A methionine on one strand of the Methanomicrobiales Roadblock/LAMTOR2 domain-containing protein lay amid the site studied here, flanked by a helix and a short loop. The binder was a nanobody, numbered sequentially along its chain. All structures and outcomes were in silico predictions, with binding judged from a modelled interface and never measured.

Target sequence: MTEKHPLREKIQGFIDEIMALEGVEACALVSRDGLVMGKCFEQHIPASTFAAMSATMLASSEASASIVHIKPPHVVLAEADNATILVMGAGSGALITSLLNVSADITSVKGQLTELARRIGEEV

Starting nanobody: QVQLQESGGGLVQAGGSLRLSCAASGNTFGVLWYGWYRQAPGKERELVASIFRSGKLDYADSVKGRFTISRDNAKNTVYLQMNSLKPEDTAVYYCAALVSSDDDDSDEPVGIYEYWGQGTQVTVSS

Predicted starting complex, target first:
Amino acid sequence: MTEKHPLREKIQGFIDEIMALEGVEACALVSRDGLVMGKCFEQHIPASTFAAMSATMLASSEASASIVHIKPPHVVLAEADNATILVMGAGSGALITSLLNVSADITSVKGQLTELARRIGEEV
Amino acid sequence: QVQLQESGGGLVQAGGSLRLSCAASGNTFGVLWYGWYRQAPGKERELVASIFRSGKLDYADSVKGRFTISRDNAKNTVYLQMNSLKPEDTAVYYCAALVSSDDDDSDEPVGIYEYWGQGTQVTVSS
């Protein structure tokens, strides 16, 4: 009987924590260069493409910040009329990307994801 | 999709050194993590050292300062340099990799696949 890998279990636990936040409809944990580590999306959604695009969003925001001599951003938000994409770095190796519904308290979700991102960054 | 082949095990006197190699083949672009595990007879398999895609390294307390994990991306090979070997280091050593899944049709929340090598025996005599 093959043992469950501890990192896989940790990643699943992190995905479960993100999905437990009020207003979060989907999420992924992604390497900085865009590889999916874990996800919770509806099955027909191309999570691998979304992960790659989320990594690009974060990298572009970090590059823009550097150009204007400010610290790397804590979060990138793409606010649409019916949803918000929230992308956040999680240490030097990973990022969180999430889809928030219109009922989400963006400030509250940002705060909770900030603490979770710190914990993820320590583990991956 | 990823195959792992360990080599470099053998018999060595206490205080000696060995260098294990893990050659990876297949779709190695998607590898997020490599680890070295060991399993002594009658004991559970334990993680000894690991290297993340980011370059982060982790070590078990029992081997810190004696073992070093490293990676040669050009050769797709991961190494475990084992110095100051002790009889309690005797075990079969396994290389493992976690690889990102590209399967967008899966409803599985974890997007990584686990691959293992066949193991290589390390025996440290007193």

In the starting model, the nanobody's CDR3 ran along the target strand, pairing backbone to backbone with Met37 and Lys39, and also reached Arg8 on the helix. CDR1 covered target Leu35 and Met37, while CDR2 met Asp33, Leu7 and the C-terminus. Each candidate was built on and compared with the reference, the best design up to that point.

The first candidate combined S106D, E108D and G111S in CDR3, and the predicted call was that binding went up. Ser111 kept the glycine's backbone hydrogen bond to target Met37 and added packing against Val36 and Met37. The shorter Asp108 preserved the salt bridge to target Arg8, whereas Asp106 gave up a backbone bond to Lys39. The added packing plausibly helped, although no swap was tested alone. This design became the reference.

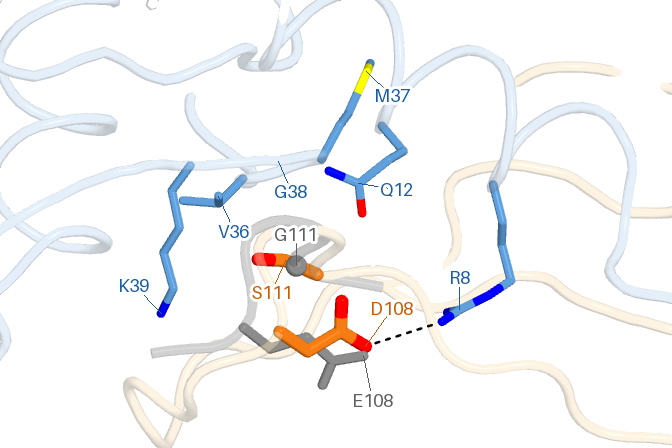
G111S and E108D near target Arg8, Val36 and Met37, with old side chains in gray, new ones in orange and target residues in blue. Each close-up shows one of several predicted models, with close polar atoms joined by dashes; the description keeps to bonds found in a majority of the models.

With D105Y in place, the target was predicted to be engaged about as well as by the reference. This CDR3 aspartate had only grazed target Gln43, and the tyrosine found no lasting partner. The ring apparently had nothing to rest on, and the swap was not kept.

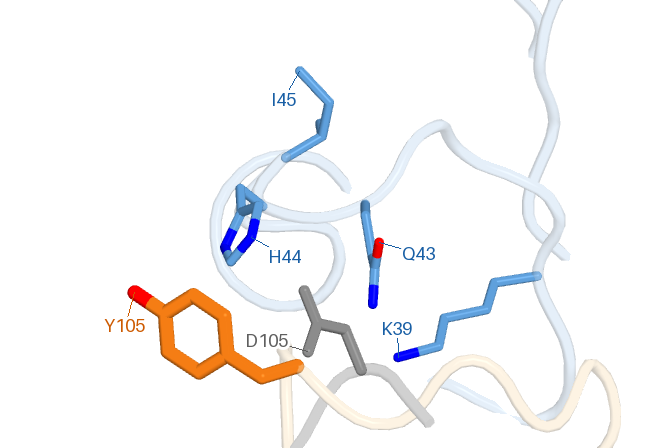
D105Y beside target Lys39, Gln43 and His44.

Computationally, the binder carrying D105Q bound comparably to the reference. Glutamine brushed target Gln43 as lightly as aspartate had, and a new salt bridge from framework Arg45 to target Glu3 brought no net gain. Neither charge nor size seemed to matter much at position 105, and the reference stood.

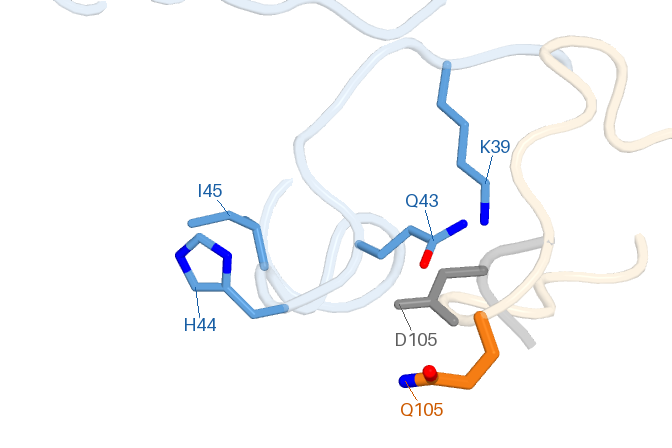
D105Q beside target Gln43, His44 and Ile45.

For F52Y in CDR2 together with L98I in CDR3, predicted binding was down. Tyr52 lay against target Val124 just as phenylalanine had. Leu98 had touched both His5 and Leu7 of the target, but Ile98, which branches closer to the backbone, reached only Leu7. Either that loss or the added hydroxyl could have been responsible, and both swaps were dropped.

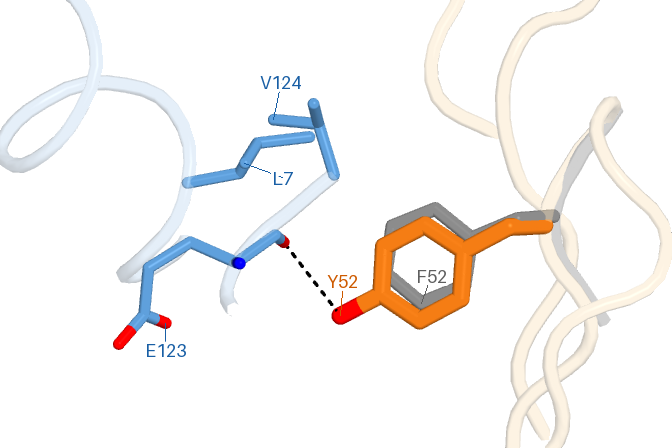
F52Y with target Leu7, Glu123 and Val124.

With R53T, D102T and S111G in place, the modelled binder engaged the target less well than the reference did. In CDR2, Arg53 had packed against target Asp33 and Leu35 and formed a salt bridge with Asp33, whereas the short, neutral threonine offered only a hydrogen bond to Asp33. Gly111 retained its backbone bond but lost the packing on target Val36 and Met37. Position 102 remained at the fringe of target Ser48. The losses at 53 and 111 were the likelier causes, and the candidate was set aside.

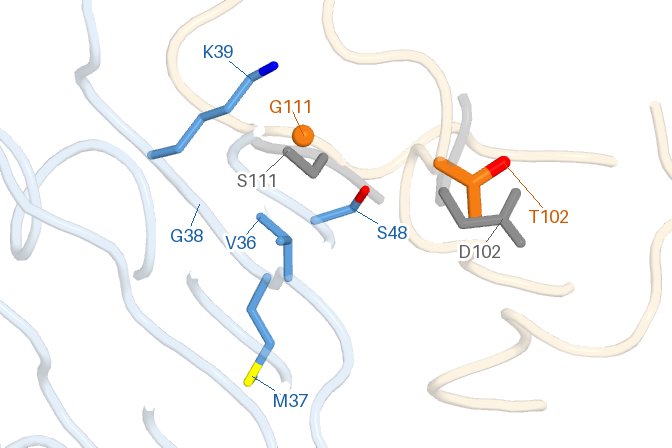
S111G and D102T with target Val36, Met37 and Ser48.

The binder carrying L32I in CDR1 compared favorably with the reference in predicted binding. Isoleucine covered the same target residues as leucine, Leu35 and Met37, and may have fitted this greasy patch more closely. Binder Asp104 also gained hydrogen bonds to target Ala47 and Ser48, but similar gains had accompanied candidates that did not improve, so the contacts left the result partly unexplained. The swap was carried forward.

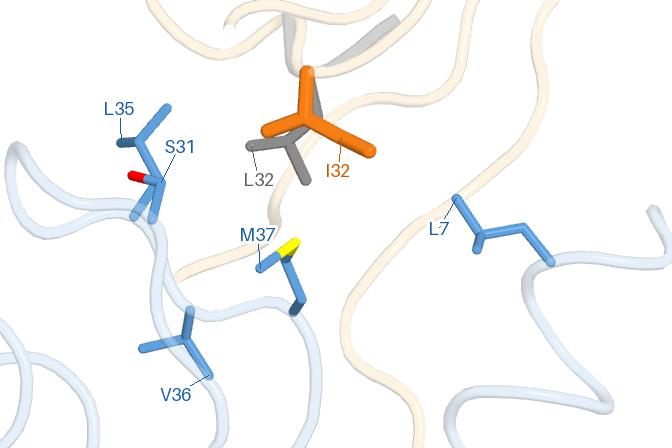
L32I against target Leu35 and Met37.

The computed call for I32K with F52W was that binding fell sharply. The model could not place this nanobody with confidence, so no new contacts could be assigned. Ile32 had rested on target Leu35 and Met37, and Phe52 on Leu7 and Val124. A charge on the first hydrophobic patch or a larger ring on the second could each have been disruptive. Neither was kept.

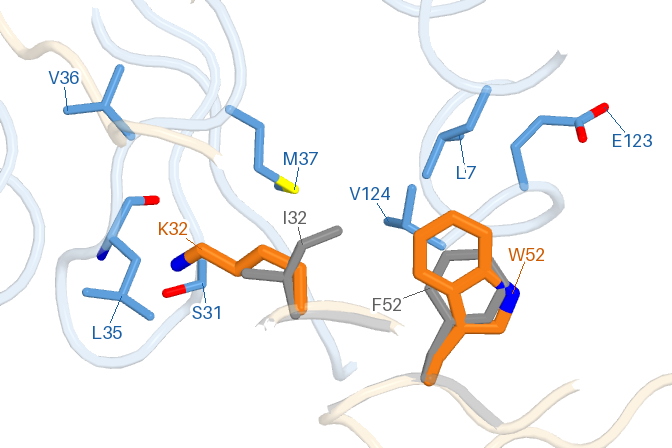
F52W and I32K, laid onto the earlier design's pose, near target Leu7, Leu35, Met37 and Val124.

With R53A and I112Y in place, predicted engagement was far poorer than for the reference. Ala53 kept none of the arginine's hold on target Asp33 and Leu35. In CDR3, Ile112 had nestled among target Leu7, Arg8, Ile11 and Met37, with its backbone bonded to Arg8. Tyrosine packed only against Arg8 and hydrogen bonded to the Met37 backbone, suggesting that a flat, polar-tipped ring suited this pocket poorly. The pair was discarded without the two effects being separated.

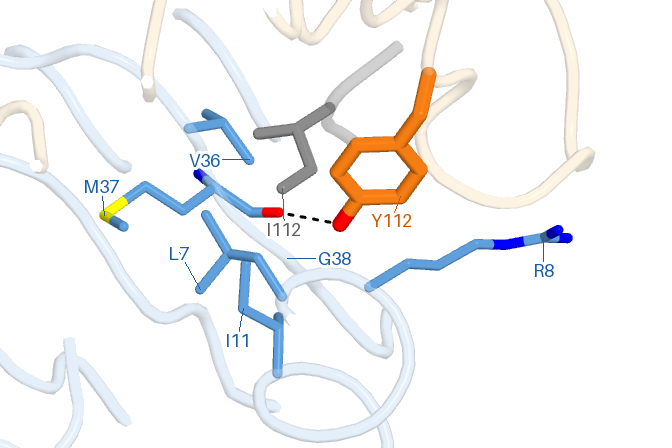
I112Y among target Leu7, Arg8, Ile11 and Met37.

Computationally, the binder carrying S100H in CDR3 bound much less favorably than the reference. Histidine preserved the serine's contact with target Leu35 and its hydrogen bond to the Val36 backbone, and added packing on Val36. However, binder Ser111 lost both its packing and its backbone bond to target Met37. The larger side chain probably crowded that part of the loop off the strand, and serine was retained.

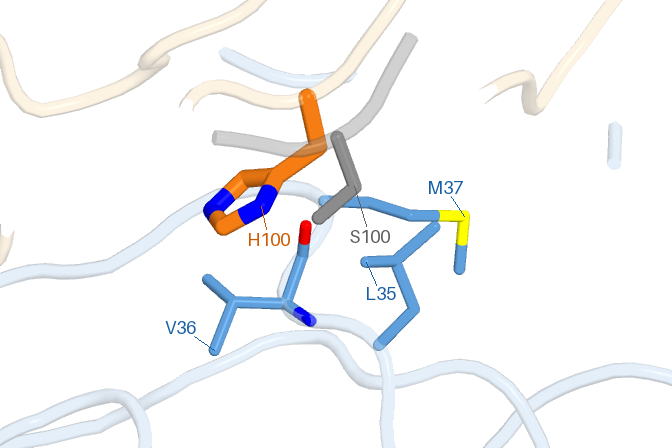
S100H beside target Leu35, Val36 and Met37.

For P109W with I112A, both in CDR3, predicted binding dropped steeply. Trp109 kept the proline's contact with target Gln12 and its backbone bond to Lys39, and extended to Ile15 and Cys40. Ala112 held the backbone bond to target Arg8 but lost all of the isoleucine's packing. Extra surface at the rim apparently could not repay an emptied pocket, though removing the rigid proline may also have hurt. The reference was unchanged.

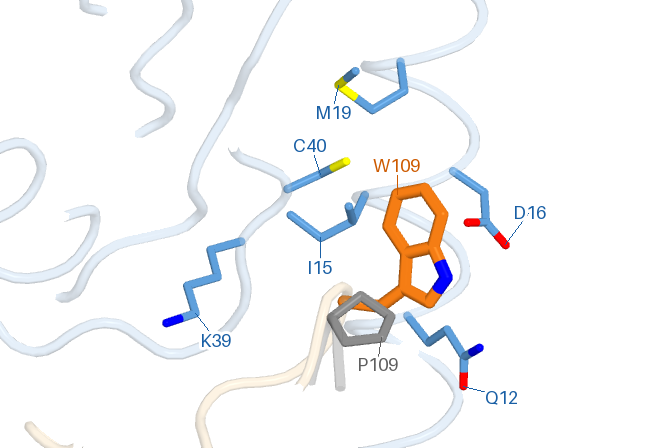
P109W near target Gln12, Ile15, Lys39 and Cys40.

With V110L in place, the target was expected to be engaged far less well than by the reference. Leucine met the same helix residues as valine, target Arg8, Ile11 and Gln12. Elsewhere, binder Asp108 lost its salt bridge to Arg8, Ser111 its packing on Met37, and Ile32 its contact with Leu35. A single extra carbon thus seemed enough to unseat the neighbors, and valine stayed.

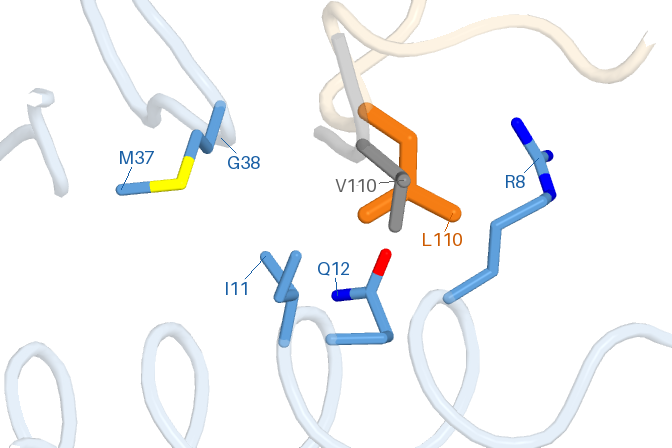
V110L against target Arg8, Ile11 and Gln12.

In the model, the binder carrying S100I, I112L and E114Q, all in CDR3, bound far more weakly than the reference. Ile100 packed on target Leu35 and Met37 but, lacking a hydroxyl, made no bond to Val36. Leu112 touched Leu7 and Arg8, losing Ile11, Met37 and the backbone bond to Arg8. Gln114 replaced the glutamate's glancing contacts with a backbone bond to target Glu3 and packing on His5. The whole pose shifted, so no single swap could be blamed, and none was kept.

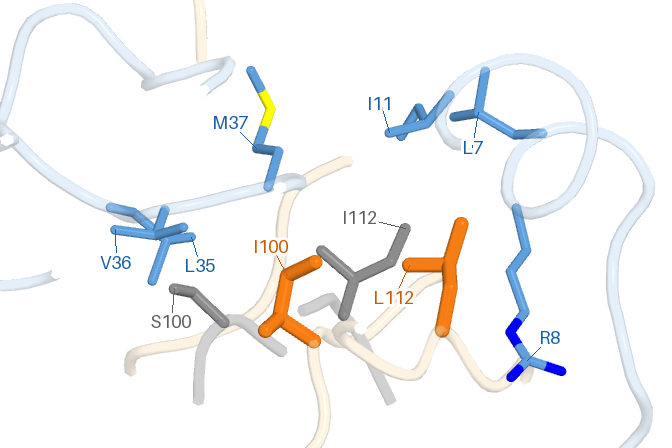
I112L and S100I with target Leu7, Arg8, Ile11, Leu35 and Met37.

The predicted call for F52L, R53K and I112D was that binding went down. Leu52 still covered target Leu7 and Val124, and Lys53 maintained the salt bridge to Asp33 and the packing on Leu35. Asp112 merely skimmed target Arg8, and binder Asp108 lost its salt bridge to that residue. A carboxylate in place of the pocket-filling isoleucine was the most likely cause. This candidate was also set aside.

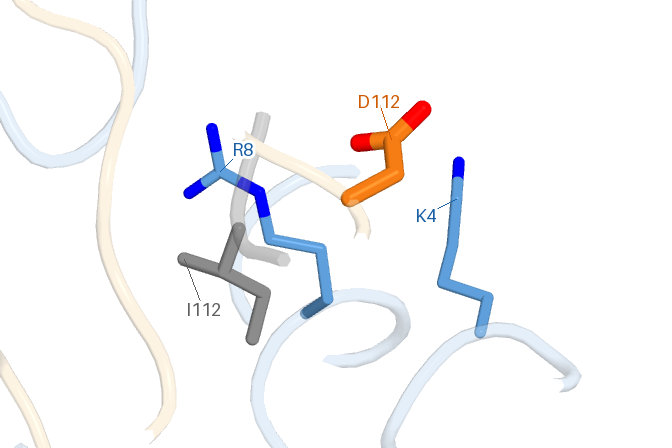
I112D near target Lys4 and Arg8, with the old binder laid onto the new pose.

With D102Y in place, modelled engagement was poorer than for the reference. This CDR3 aspartate had scarcely reached target Ser48, and tyrosine made no stable contact. Yet binder Asp103 lost its backbone bond to target Lys39, and Ser111 its bond to Met37. The effect therefore appeared indirect, perhaps through the shape of the loop, and aspartate was retained.

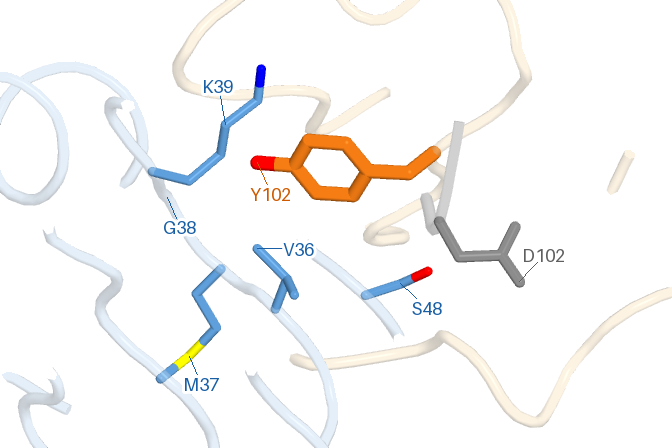
D102Y with target Met37, Lys39 and Ser48.

Computationally, the binder carrying G30R and D106S bound favorably compared with the reference. In CDR1, Gly30 had hardly touched target Leu35, whereas arginine packed against it, presumably through its aliphatic stem. Ser106 restored the starting residue and, like aspartate, only brushed target Lys39, while binder Asp104 gained a backbone bond to that lysine. Either swap could have contributed, and both were kept.

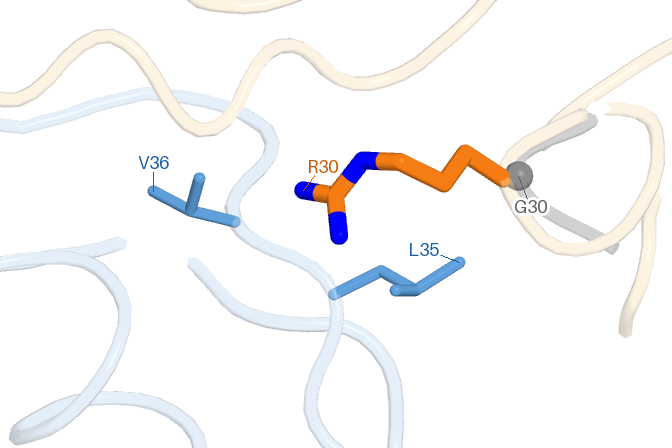
G30R beside target Leu35 and Val36.

This last candidate was the best overall. It differed from the start by G30R, L32I, E108D and G111S, had a confidently modelled interface, and was predicted to bind far better.

Final nanobody: QVQLQESGGGLVQAGGSLRLSCAASGNTFRVIWYGWYRQAPGKERELVASIFRSGKLDYADSVKGRFTISRDNAKNTVYLQMNSLKPEDTAVYYCAALVSSDDDDSDDPVSIYEYWGQGTQVTVSS

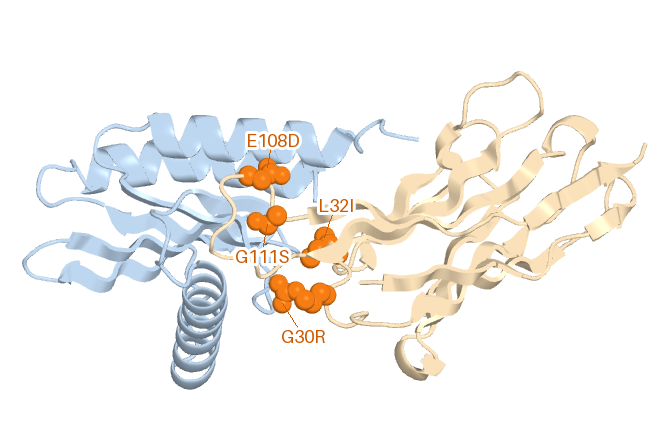
The final complex, with the target in pale blue, the binder in pale orange and side chains that differ from the start as orange spheres.

Overall, the predictions favored a CDR3 held closely against the target's strand and helix. Binder Pro109 and Ser111 paired with the backbone of target Lys39 and Met37, a compact Val110 lay on the helix, and Ile112 filled the pocket formed by Leu7, Arg8, Ile11 and Met37. Every candidate replacing Ile112 fared worse, although each carried other swaps. A small, hydrogen-bonding residue suited binder position 100, and isoleucine at 32 suited target Leu35 and Met37, with Arg30 adding cover. The best design also kept hydrophobic Phe52 and Leu98 on target Leu7, Asp104 bonded to target Ala47 and Ser48, a positive residue at 53 facing Asp33, and a negative one at 108 facing Arg8.

Binder position 105 tolerated both replacements tried. The predictions disfavored extra bulk at 100 and 110, tyrosine at 102 and, less certainly, charge at 32 or 112. New contacts did not pay when they came at the expense of the binder's hold around target Met37.